A nanobody against a Flavobacterium recombinase domain-containing protein

Our target was a recombinase domain-containing protein from Flavobacterium.

Target sequence: MITARQRNKMKKVFKTGYSKDVQKLLAEKAIWNKKGMPFSNSYITHVFNGRNTNNDIEEAIIELYQKRLYEETKITLRRKEIFGKKQKTDRIRKN

Starting nanobody, numbered sequentially along the chain: EVQLVESGGGVVQPGGSLRLSCAASGFTISDLNLYWYRQAAGIERELIASITTDGTTVYVKSVKGRFTISRDNSENTMYLQMNSLRAEDTGLYYCATAEDSDDDDGEASHWGQGTLVTVSS

Here is the predicted structure of the unmutated complex.
Amino acid sequence: MITARQRNKMKKVFKTGYSKDVQKLLAEKAIWNKKGMPFSNSYITHVFNGRNTNNDIEEAIIELYQKRLYEETKITLRRKEIFGKKQKTDRIRKN
Amino acid sequence: EVQLVESGGGVVQPGGSLRLSCAASGFTISDLNLYWYRQAAGIERELIASITTDGTTVYVKSVKGRFTISRDNSENTMYLQMNSLRAEDTGLYYCATAEDSDDDDGEASHWGQGTLVTVSS
Repeated sequence: MITARQRNKMKKVFKTGYSKDVQKLLAEKAIWNKKGMPFSNSYITHVFNGRNTNNDIEEAIIELYQKRLYEETKITLRRKEIFGKKQKTDRIRKN
Repeated sequence: EVQLVESGGGVVQPGGSLRLSCAASGFTISDLNLYWYRQAAGIERELIASITTDGTTVYVKSVKGRFTISRDNSENTMYLQMNSLRAEDTGLYYCATAEDSDDDDGEASHWGQGTLVTVSS
């Protein structure tokens, strides 16, 4: 089950519509509901919010979070390299 | 009367293309999720593609990149464009519809009778 602490961390990275991306991950793994259909967006959301437990969905949510966290970290490090880290000492450059 | 009718099946060589249609009558698909299933001889019917009411598509690995599901709510019809067909794609293709479900046991409410696709060299 996804805990409240885990959910609060993932909310900082997830945007509206994350459940659609979770559906896509589950489909790539051929993981379906009891009737052989894709899990609905609402059921995935229930699992994310801790209302339901489903190990396959929970693993897919965590996998999506890891992917997006990795992309956020790459963007942050790139921006620090370009804008936010200490300046290069290029005081010789003239206008 | 309520029905789904598939069409567009036929015989095609490997690497070829087919476009399947599924027309609904007696009910409206705009509020329904739509599905294509395939059944090869001696095998259980399998989901291959789906599209939600808002247009989100899902594909199994074996067809992703080759097949495209689409819907036209104004024509009350869904489609499956099948490109780069392989012998393994031979089977009976069914369309289905379902409402969204809040639990893990949602199932199809309407099924078509199927259209046969044969990919042979």

All the structures and effects on binding described here were predicted by a model, and none was measured at the bench.

The first design carried Y59H, in the nanobody's CDR2, and it ranked about level with the starting sequence. A smaller, more polar ring replaced the tyrosine, but neither version could be placed reliably on the target, so there were no contacts to compare. The start remained the parent sequence, the best design so far and the one receiving each new mutation.

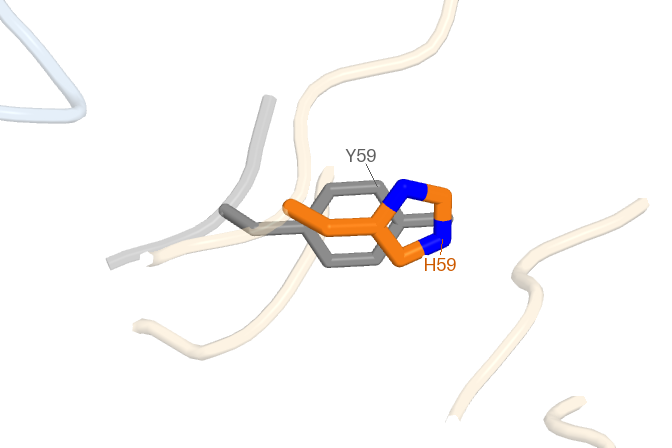
Y59H is shown with the old side chain in gray and the new in orange, with no target residue (blue in these close-ups) near enough to draw. These views use one predicted model apiece and draw its polar contacts as dashes; the text goes by what most predictions agree on, which may be fewer bonds.

T56Y, also in CDR2, left the ranking essentially unchanged and was not kept. Tyrosine offered much more surface for packing than threonine, yet the nanobody's position stayed uncertain.

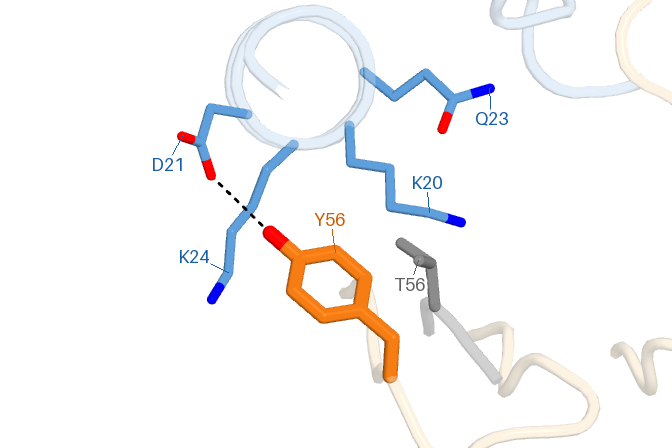
T56Y is shown with target residues K20, D21, Q23 and K24.

In CDR3, E107S ranked lower than the parent sequence. It removed a negative charge, which may have mattered against a target so rich in lysine, though without a dependable structure that was only an inference.

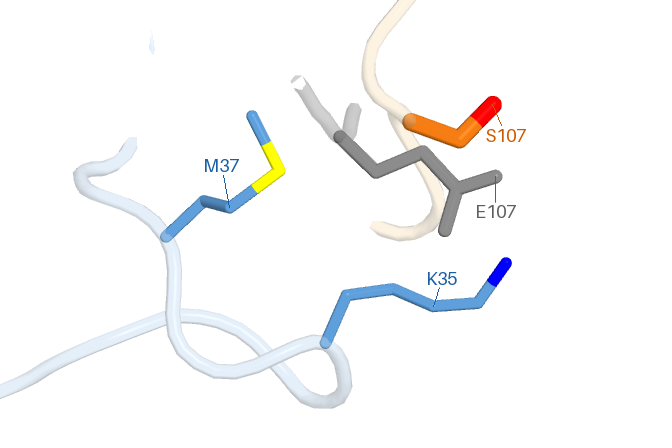
E107S appears with the target's K35 and M37.

D103L, in the same loop, was expected to give a weaker binder. A hydrophobic side chain took the place of an acidic one, and the modelled complex was too uncertain to show why that hurt.

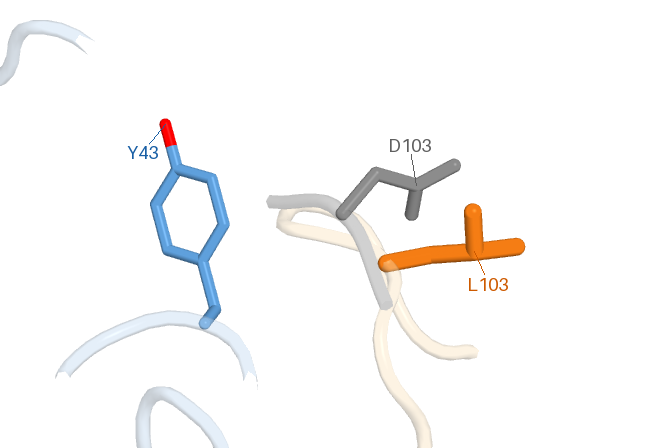
D103L is drawn with the target's Y43.

Back in CDR2, V58D lowered the ranking. This exchange ran the other way, from hydrophobic to acidic, so extra negative charge was evidently no general remedy. There were still no contacts we could trust.

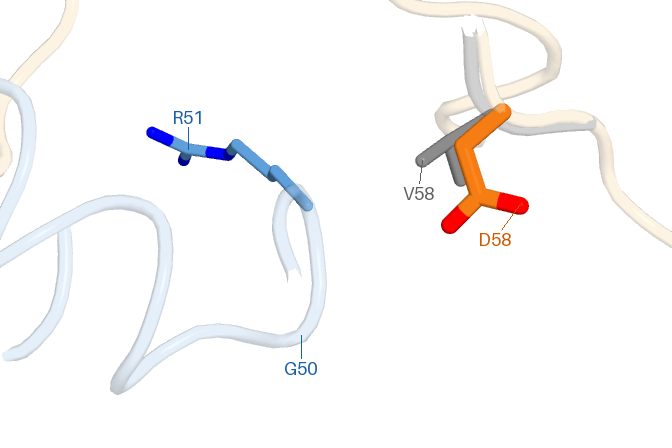
V58D is shown with target residues G50 and R51, the old binder laid onto the new pose.

The design with A108P, in CDR3, also ranked lower. Proline restricts the backbone and removes an amide hydrogen, and either change could have disturbed the loop, but no reliable binding geometry emerged to confirm it.

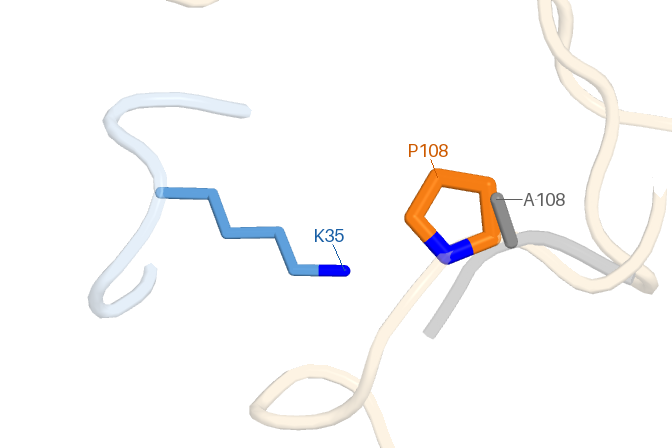
A108P is shown with the target's K35, the old binder superimposed on the new pose.

G106Y, two positions earlier in CDR3, ranked far higher. With glycine the nanobody had no well-defined place on the target, and with tyrosine it settled against a target loop. Y106 made a backbone hydrogen bond to N33 in that loop, lay against M37 and P38, and formed a hydrogen bond to the backbone of P38. Methionine and proline both make good partners for an aromatic ring, and this mix of packing and directional bonding probably anchored CDR3. The design became the parent sequence.

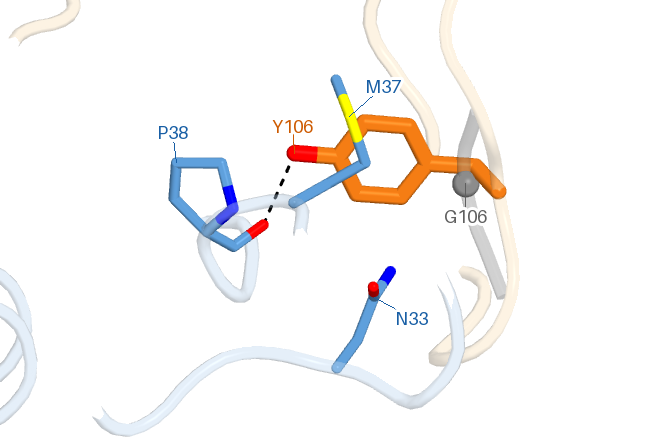
G106Y appears with target residues N33, M37 and P38.

Next door, E107W was expected to make a much weaker binder than this new parent sequence. The nanobody's E107 had rested against the target's K35, an acid beside a base. With tryptophan there, the complex could no longer be predicted with confidence. Both the lost charge and the added bulk may have contributed.

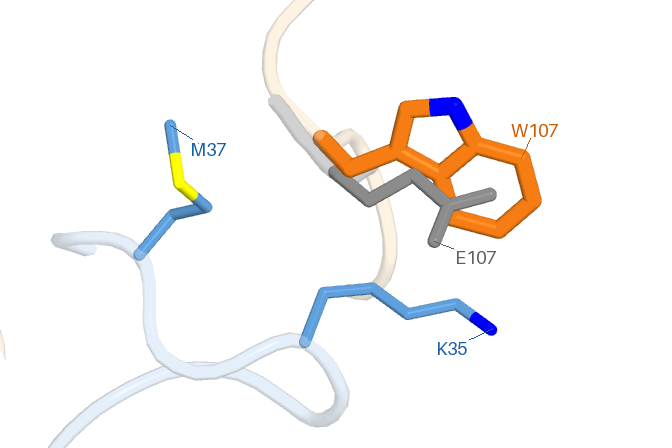
E107W is drawn with the target's K35 and M37.

S50V, in CDR2, made little difference to the ranking. Serine had only grazed the target's P38, and valine did the same, so the added hydrophobic surface apparently went unused. Elsewhere the nanobody's V58 came to lie against the target's K24, without a net benefit, and serine stayed.

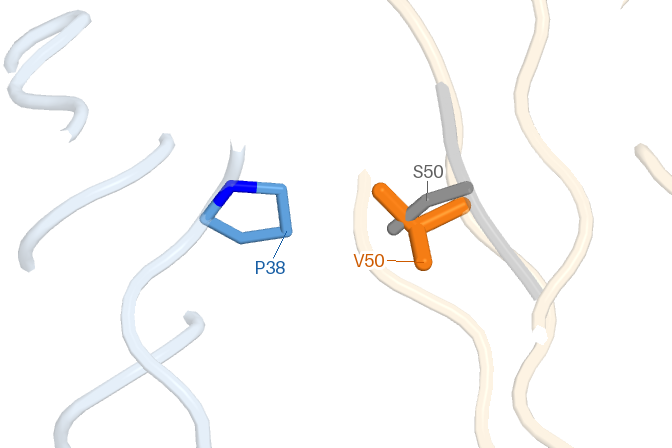
S50V is shown with the target's P38.

With E107H in CDR3, the design ranked lower. Histidine still sat against the target's K35, as glutamate had, so a missing contact did not explain the drop. Charge was the likelier reason: serine, tryptophan and histidine differ widely in size and shape, but all lacked the carboxylate and all fared worse than glutamate.

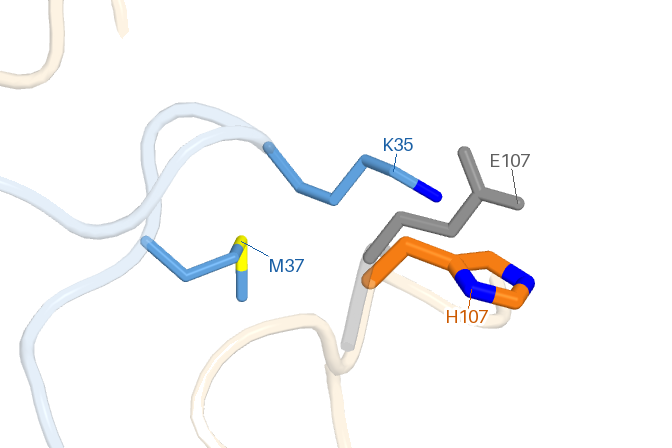
E107H appears with target residues K35 and M37.

The CDR2 mutation T57Q ranked on a par with the parent sequence. Both threonine and the longer glutamine made only glancing contact with the target's K24, which suggested a position at the rim of the interface. A salt bridge appeared between the nanobody's E107 and the target's K35, but it did not lift the design, and T57Q was left behind.

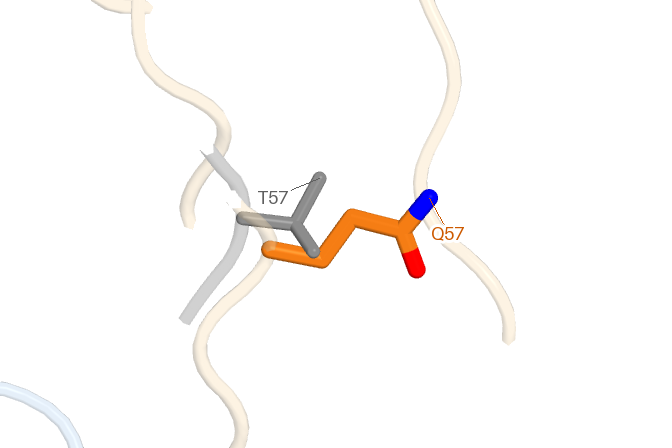
T57Q is shown with no target residue close enough to draw.

A108M, in CDR3, ranked far lower. Alanine's methyl group had fitted against the target's M37, and with methionine the nanobody lost its well-defined placement. The longer side chain may have crowded a spot where the nanobody's Y106 also met that target residue. Alanine had now outranked both methionine and proline.

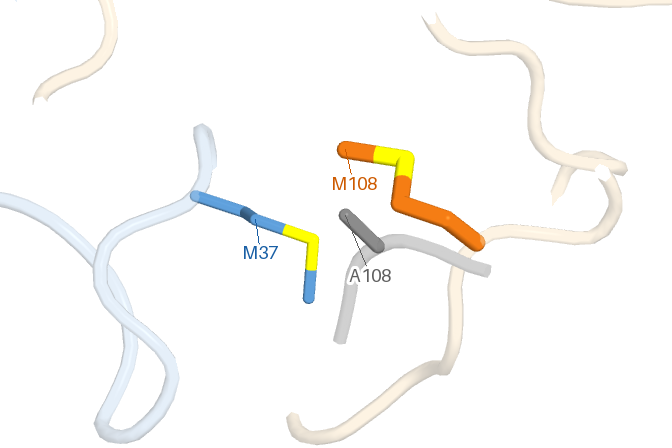
A108M is drawn with the target's M37.

Y106F, in the same loop, gave a design expected to be a far weaker binder. Tyrosine had packed against the target's M37 and P38 while hydrogen bonding to N33 and to the backbone of P38. Phenylalanine kept the ring and lacked only the hydroxyl, yet no dependable complex was predicted. The natural inference was that the hydroxyl, probably through the bond to the target's P38 backbone, held the ring in place.

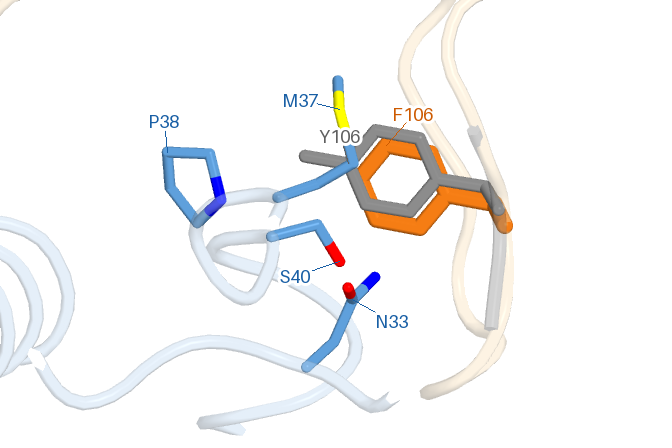
Y106F appears with target residues N33, M37, P38 and S40.

Earlier in CDR3, D102L lowered the ranking. Aspartate had lightly brushed the target's S40, S42, Y43 and H46, whereas leucine pressed more closely on S42 and H46, in a target helix. Closer packing was therefore not enough. This patch was polar, and covering it with a side chain unable to form hydrogen bonds may have cost more than it returned.

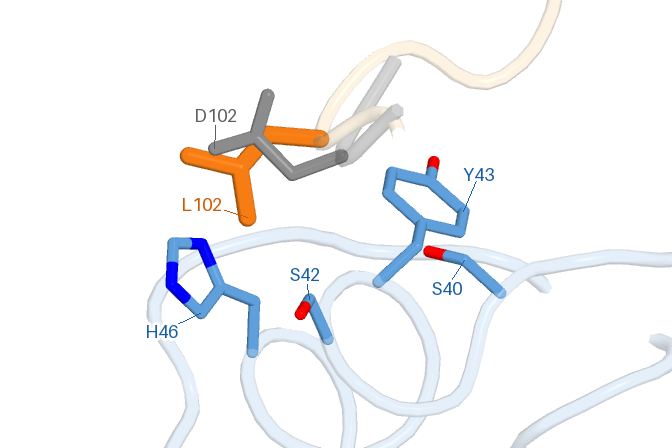
D102L is shown with the target's S40, S42, Y43 and H46.

D104Q, also in CDR3, was expected to yield a stronger binder. Like aspartate, glutamine made a backbone hydrogen bond to the target's N33 and lay against its F39 and Y43, but it added a hydrogen bond to Y43. Glutamine reaches one carbon farther and can donate as well as accept, which may have suited the tyrosine hydroxyl. The nanobody's neighboring D105 also gained packing against the target's K34 and a hydrogen bond to its backbone, so the benefit may have been spread along the loop. D104Q joined G106Y in the parent sequence.

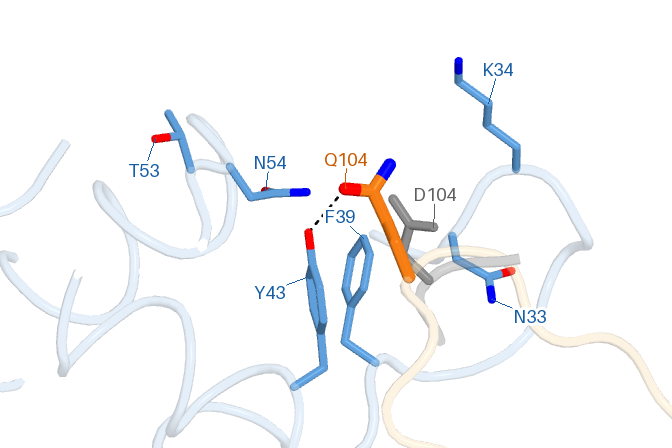
D104Q is drawn with target residues N33, K34, F39, Y43, T53 and N54.

In CDR2, V58L ranked higher than that double mutant. Valine had scarcely reached Q23, K24 and A27 on a target helix. Leucine, longer by a carbon, settled against the target's Q23 and K24 and also met P38 in the loop. Glutamine and lysine have nonpolar stretches beneath their polar tips, and leucine probably filled the space between those and the proline ring. A preference for nonpolar packing here also fitted the lower rank of V58D. V58L was carried forward.

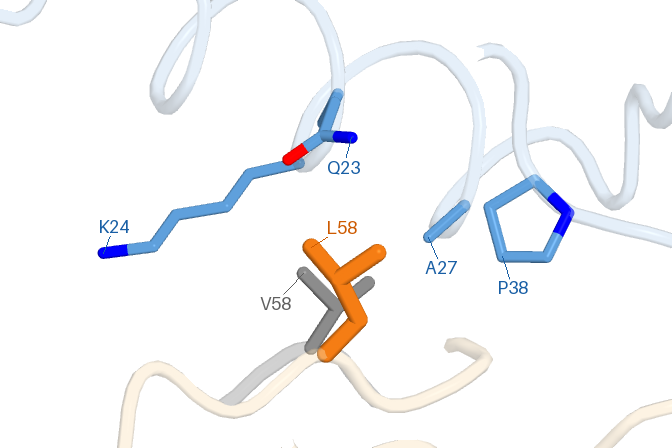
V58L appears with the target's Q23, K24, A27 and P38.

Y106G put glycine back into CDR3 with V58L/D104Q in place, and the design ranked far lower. The backbone hydrogen bond to the target's N33 survived, but the contacts that tyrosine had made with M37 and P38 vanished. The nanobody's D105 also lost its hold on the target's K34, and its T56 no longer packed against the target's K20. New contacts formed from the nanobody's V60, A98 and E107 to the target's A30, M37 and K35 respectively, the last a salt bridge, but they did not compensate. The tyrosine stayed.

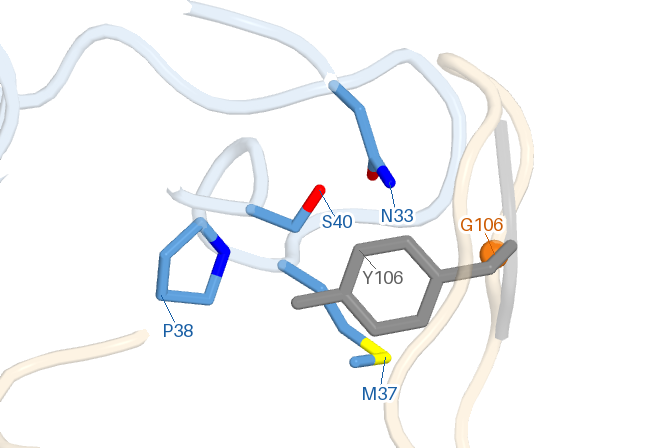
Y106G is shown with target residues N33, M37, P38 and S40.

The best design of the series was thus V58L/D104Q/G106Y. It ranked far higher than the start, although its interface was predicted with only moderate confidence.

Its sequence was: EVQLVESGGGVVQPGGSLRLSCAASGFTISDLNLYWYRQAAGIERELIASITTDGTTLYVKSVKGRFTISRDNSENTMYLQMNSLRAEDTGLYYCATAEDSDDQDYEASHWGQGTLVTVSS

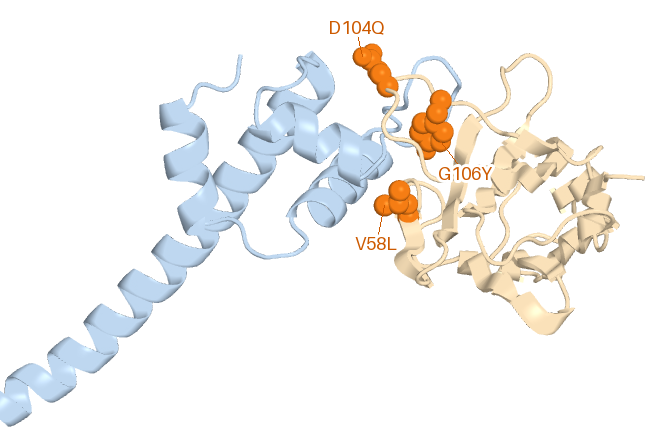
The whole final complex is shown with the target in pale blue, the nanobody in pale orange and the side chains that differ from the start as orange spheres.

So what did this target want from a binder? Above all, the predictions favored a CDR3 fitted along the target loop from N33 to S40, with tyrosine at binder position 106 supplying both a ring and a hydroxyl. Around it they favored glutamine at 104 to bond with the target's Y43, glutamate at 107 beside its K35, a small alanine at 108 against its M37, and aspartate over leucine at 102. In CDR2 they favored leucine at 58, long enough to span the target's helix and loop.

Other contacts supported the modelled interface, although their individual worth was not established. The nanobody's Y35, Y37, L47 and V60 together covered the target's W32, G36, M37 and P38. Its D54 and T56 engaged the target's K20, and its K64 formed a salt bridge with the target's E28.

The predictions argued against phenylalanine or glycine at binder position 106, losing the acid at 107, methionine or proline at 108, leucine at 102 or 103, and aspartate at 58. They favored a larger side chain only where its reach and chemistry appeared to match the target surface facing it.